User: Which surface does this 65-residue minibinder cover on its target, a transposase zinc-ribbon domain-containing protein from Flavobacteriales?

Target: MNLLHFIEQFPDEFSCKSHMKLARSKEGVICKKCQSKKHYWLKSKWMWQCSYCGFRTTLRSGTMMENSNLPIRTWYLAMAFMTFSKKGISAAELQRQLNHTRYTTIWSLMHRIRSGYATKNGTKS

Starting binder: PKISNKERGRRINALLDEAEALGKEYREETAGMSPEERKDLDKIYFPKFMPIFEAIPPVVFMLNQ

A model of the two together, with the target as the first chain:
């Protein structure tokens, strides 16, 4: 399967952030502080601000990505490779495809996506 | 909407299984074909994969329970 069309749709961090903003807006942003559903968008800061209490919500806030420093595009590429490649793509193969220097970072990323859990290296139960 | 980690994992794996099933069909349909021979099939199959992929990020973005 050819991933070039996917890469052309998501060529940079901006395109991925734009897609994520639209997806979160469609679901509706709920203020963590006051539970209001009314927000306005701070274009230059890439976040929502609650119309009632002023609390600011980022693209990552409340999601699996909240404590990740990886670019949003890295998450998108990982999901794309897992979708378009054979089931069971290895962390080593994904690391190679993303040209990422740390295997454990890629392994953790894949584990989070597959399990739905936030997991750290060495995390005890 | 909020989602448990277990339910999120279940939904993501179901989507990946759907993609794998589609991938198996594609590989069977294109077996033995050169890149040039399969161009028309690629135009049919790529649009079938994109909806599956596009369903994954919203599940990943759902708030933790």

Reply: Its two helices cover a largely helical surface, including target F6, F10, Y76, M79, T83 and F84, and reach the loops around K87 and G116. All structures and changes in binding here are computed, not measured. Each mutant is compared with the baseline, the best design so far.

User: Suppose the binder carries A19K/K24A. Is it a poorer binder?

Reply: Yes, it is predicted to be much poorer. In the binder's first helix, A19 rests against target T83, while K24 has no steady partner. The mutant has no reliable placement, and neither substitution can be singled out.

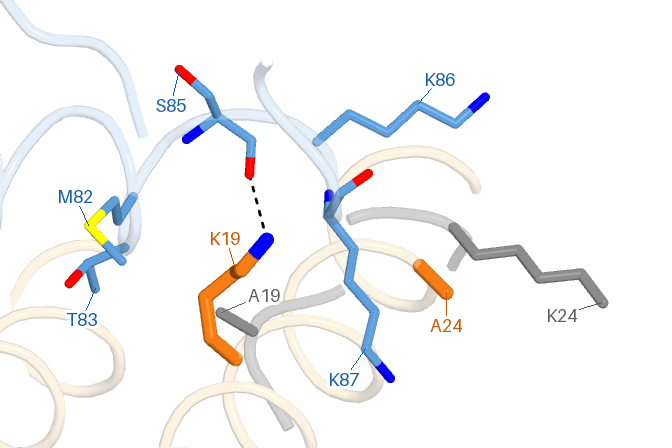
A19K from the A19K/K24A mutant near target T83, S85 and K87, with the old side chain gray, the new one orange and target residues blue. Each close-up shows one of several predicted models, with close polar atoms joined by dashes; a bond that most other predictions lack is treated as absent in the text.

User: Does A19K alone make it stick better?

Reply: No, predicted binding is worse. The lysine keeps the T83 contact and hydrogen-bonds to the target's S85 backbone, but binder Y26 shifts from target M1 to K86, and binder P57 loses target Y76. Those shifts may outweigh the new bond.

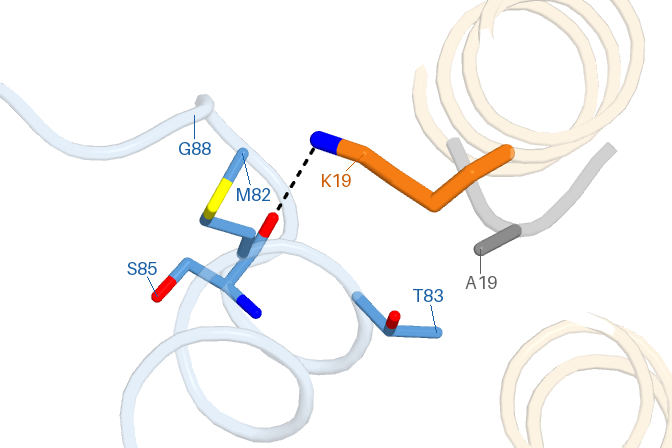
A19K with target M82, T83 and S85.

User: Should I worry that M62Y might wreck binding?

Reply: Yes, binding is predicted to worsen greatly. Binder M62, in the loop after the second helix, only grazes target G62 and T63, yet with tyrosine the complex becomes uncertain. Such light contacts don't explain the loss.

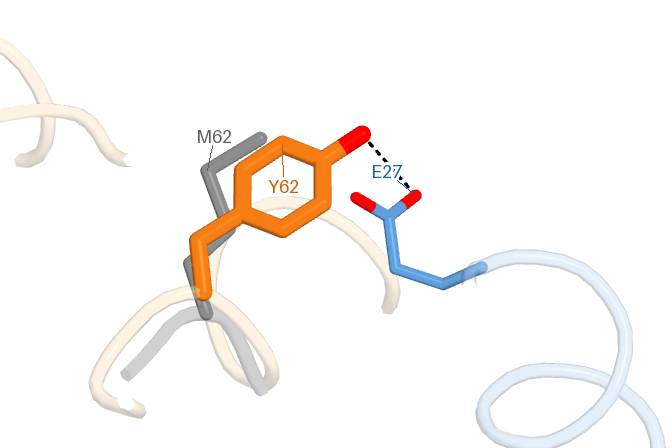
M62Y with target E27.

User: Is F61Y favourable or unfavourable?

Reply: Strongly unfavourable, by prediction. Binder F61, ending the second helix, nestles among target M20, A23, M65 and Y76. The mutant finds no dependable fit, perhaps because this nonpolar pocket offers the added hydroxyl neither room nor a partner.

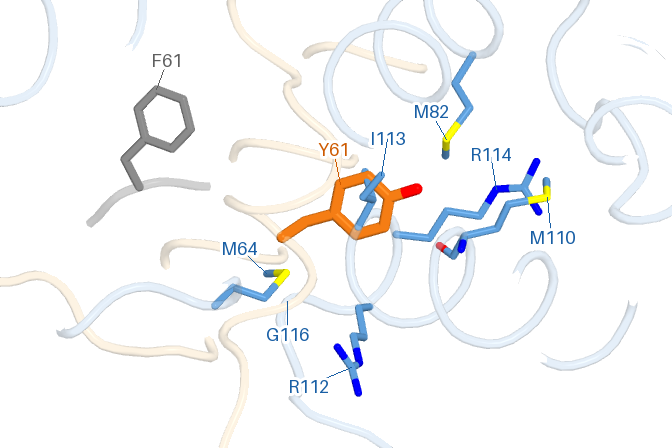
F61Y, laid onto the earlier design's pose, with target M64, M82 and I113.

User: Assume F49Y is introduced. Does binding drop?

Reply: Yes, it is predicted to drop sharply. Binder F49, in the second helix, lies against target M1 and F84, and tyrosine leaves the binding mode unresolved. Burying a hydroxyl between greasy neighbours is probably costly.

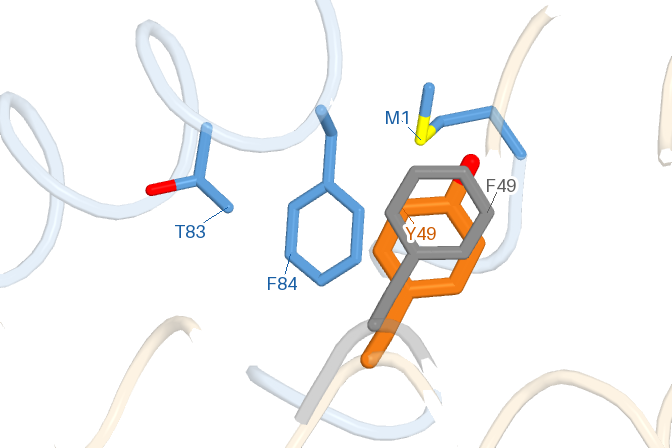
F49Y with target M1, T83 and F84.

User: Would A19F make it a poorer binder?

Reply: Yes, far poorer in the prediction. Alanine fits against target T83, whereas phenylalanine yields no trustworthy complex. A rigid ring may be too bulky there.

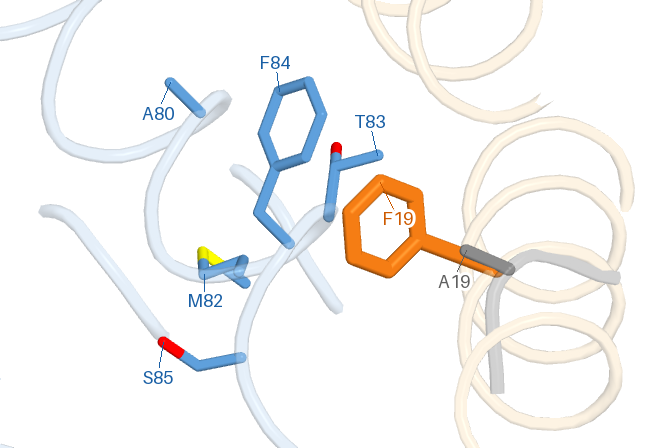
A19F, laid onto the earlier design's pose, with target M82, T83 and F84.

User: Does F53N improve binding?

Reply: No, predicted binding is much worse. Binder F53, midway along the second helix, sits among target F6, F10, M79, A80, T83 and F84. The mutant has no convincing position, likely because small, polar asparagine cannot fill this hydrophobic pocket.

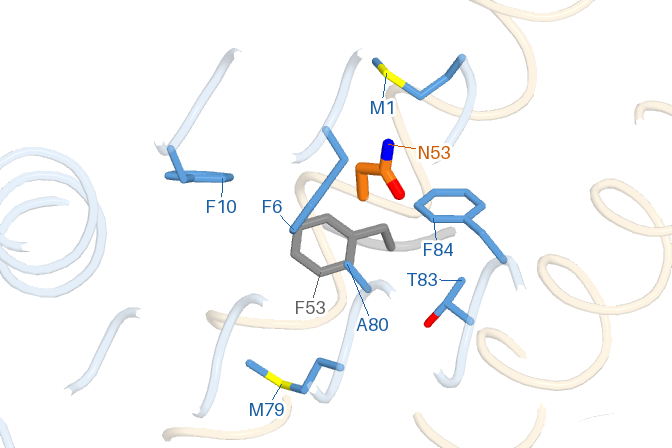
F53N with target F6, F10, M79 and F84.

User: Is G9A cause for worry?

Reply: No, it is expected to enhance binding greatly, and it becomes the baseline. Binder G9 just brushes target R114, S115 and G116, while alanine settles against S115. Its methyl probably fills a gap and steadies the first helix. The gain comes despite binder R8 losing target M64 and binder N64 losing a backbone hydrogen bond to target G62.

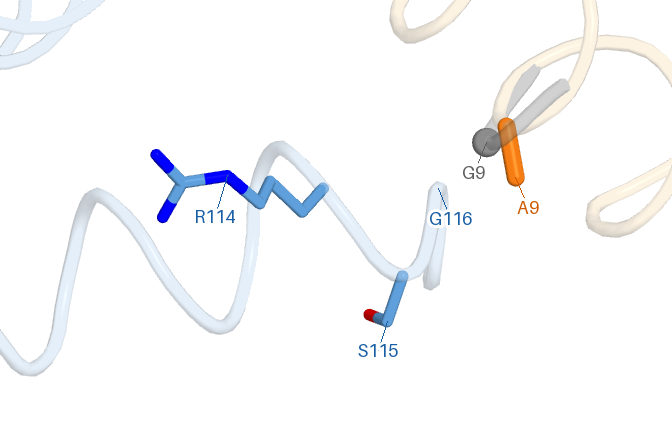
G9A with target R114, S115 and G116.

User: State whether N13Y is favourable on that baseline.

Reply: It is computed to be very unfavourable. Binder N13, in the first helix, hydrogen-bonds to the target's R114 backbone. With tyrosine no clear arrangement emerges, possibly because the ring is too large so near that backbone.

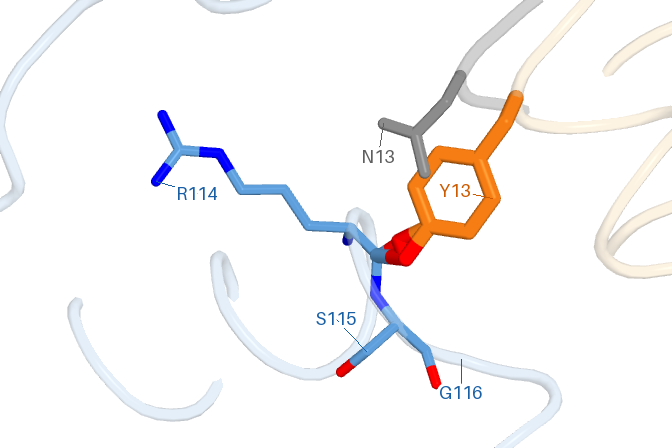
N13Y with target R114, S115 and G116.

User: Assume A19K is added now that G9A is present. Does binding drop?

Reply: Yes, a large drop is predicted. Lysine touches target T83, as alanine does, but makes no bond to S85 here, and binder R8 regains target M64. An unpartnered charge near target K86 and K87 may be costly, though the contacts don't explain the size of the loss.

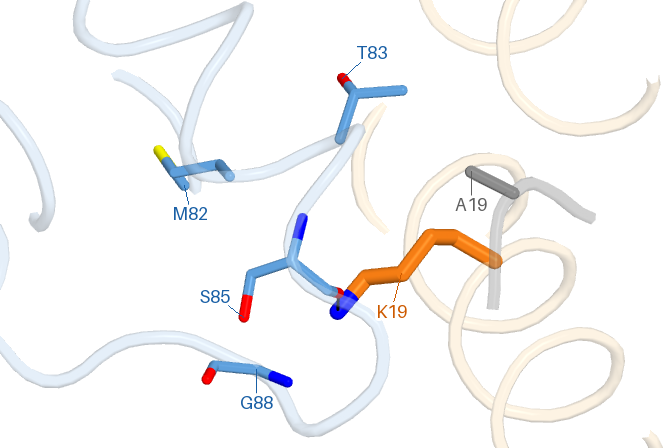
A19K with target M82, T83 and S85.

User: Suppose I12N is present. Is the binder poorer?

Reply: Yes, it is modelled as much poorer. Binder I12, in the first helix, makes a hydrophobic contact with target I113. The mutant cannot be placed with confidence, suggesting that a polar amide is no substitute.

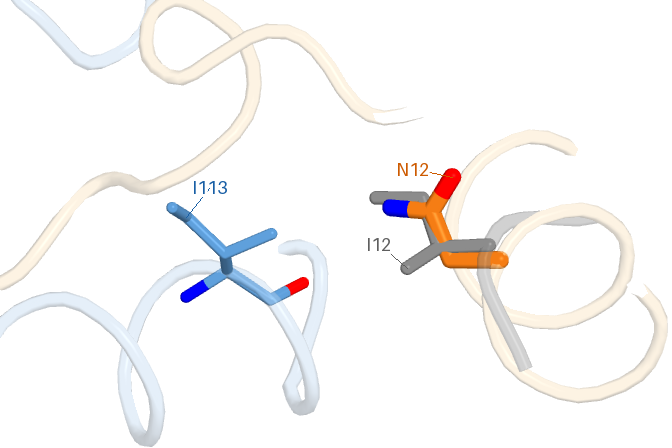
I12N, laid onto the earlier design's pose, with target I113.

User: Does P57A help it stick?

Reply: Yes, predicted binding improves, and P57A joins G9A in the baseline. Binder P57 touches target H19, Y76 and M79, while alanine keeps only M79. Binder R8, F46 and F61 gain target M64, F6 and M79 respectively, though binder F53 loses target F84. Restoring a backbone NH may let the second helix seat better.

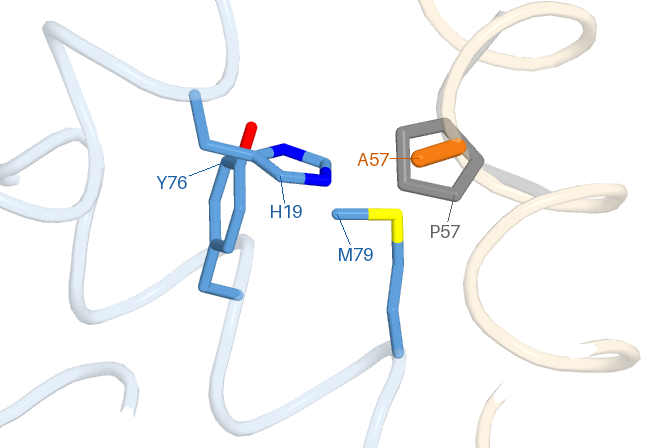
P57A with target H19, Y76 and M79.

User: Should I worry about A19K/P58R?

Reply: No, the pair is predicted to enhance binding, and both enter the baseline. Binder K19 trades contact with target T83 for a hydrogen bond to the S85 backbone. Binder R58 skims acidic target E27, where proline had no steady partner. Binder I12 and L16 gain target R114, and binder E20 bonds to the target's K87 backbone. Losses include binder N13's bond to R114 and binder F61's contact with target M79.

A19K alone fares worse on earlier baselines, so P58R or the P57A background may matter, but no mutant separates them.

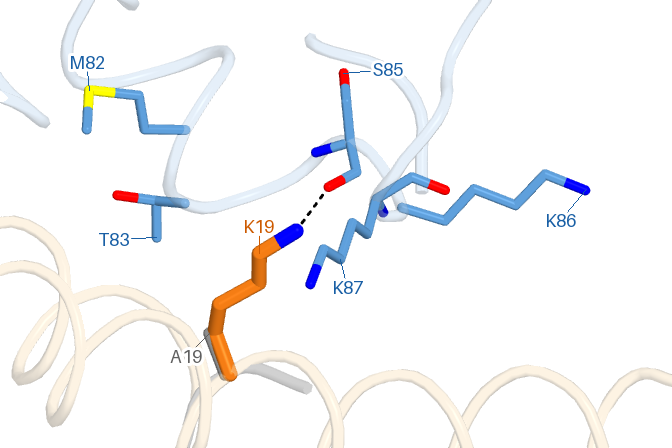
A19K from the A19K/P58R mutant, with target T83, S85 and K87.

User: Is A57V favourable or unfavourable?

Reply: Markedly unfavourable, as computed. Valine touches target M79 just as alanine does, but binder I12 and L16 lose target R114, and binder E20 loses its backbone bond to target K87. Gains such as binder N13's restored bond don't compensate. Like proline, branched valine is bulkier and suits a helix less well than alanine, which may shift the binder.

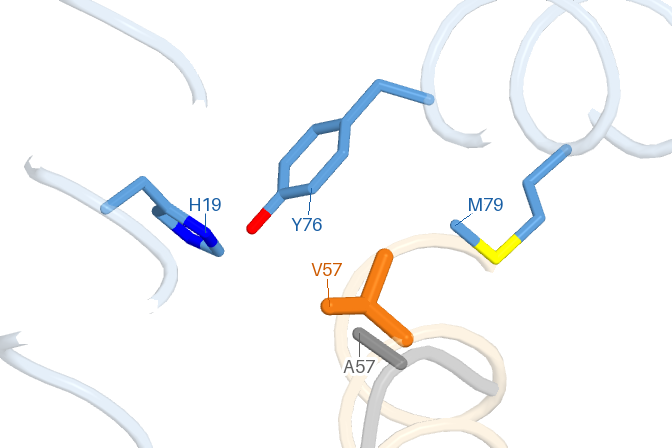
A57V with target H19, Y76 and M79.

User: Assume R8Y is introduced. Does binding drop?

Reply: No, it is predicted to stay about level, and the baseline keeps arginine. In the first helix, both side chains meet target M64 and G116. Tyrosine adds target S115 and I113, hydrogen-bonding to the latter's backbone. However, binder N5, A9 and I12 lose target G116, S115 and I113 respectively, so gains and losses seem to cancel.

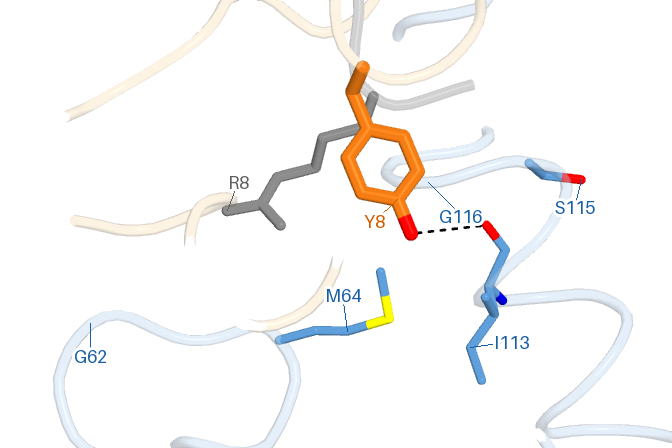
R8Y with target M64, I113, S115 and G116.

User: Would E54P/F61M make it a poorer binder?

Reply: Yes, poorer by prediction. Binder E54 hydrogen-bonds to target H19, while proline has no steady contact and may strain the second helix. Binder M61 keeps target M20 and Y76 but loses the ring's contacts with A23, R24 and M65. Binder R58 gains a salt bridge to target E27, but binder K19 and E20 lose their bonds to the target backbone. Either substitution could be responsible.

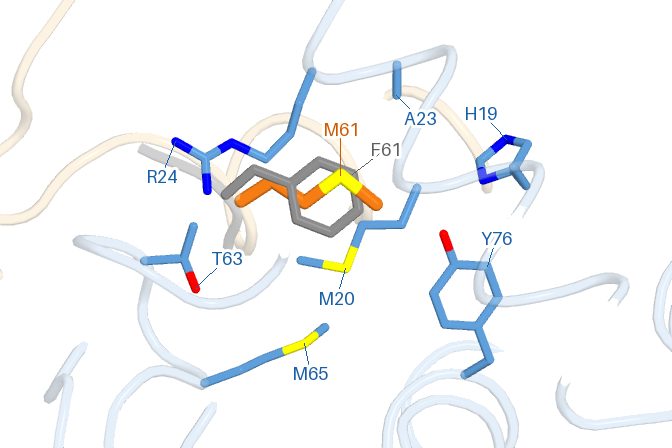
F61M from the E54P/F61M mutant, with target M20, A23, M65 and Y76.

User: Which design comes out best, and what does this target want?

Reply: G9A/A19K/P57A/P58R, which has a confidently modelled interface and is predicted to bind far better than the start.

Final binder: PKISNKERARRINALLDEKEALGKEYREETAGMSPEERKDLDKIYFPKFMPIFEAIARVVFMLNQ

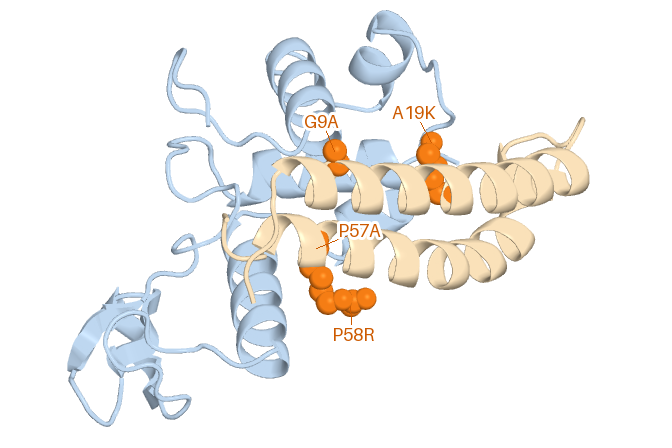
The whole final complex, with the target pale blue, the binder pale orange and side chains that differ from the start as orange spheres.

The predictions favour a hydrophobic core: binder F49 against target M1 and F84, binder F53 among target F6, F10 and M79, binder F61 beside target M20 and Y76, and binder I12 against target I113. They favour small, helix-friendly alanine at binder positions 9 and 57, facing target S115 and M79. Binder position 8 accepts arginine or tyrosine, while K19 is supported only alongside A57 and R58.

They disfavour hydroxyls on binder rings 49 and 61, asparagine at 12 or 53, valine at 57, and the aromatic replacements tried at 13, 19 and 62.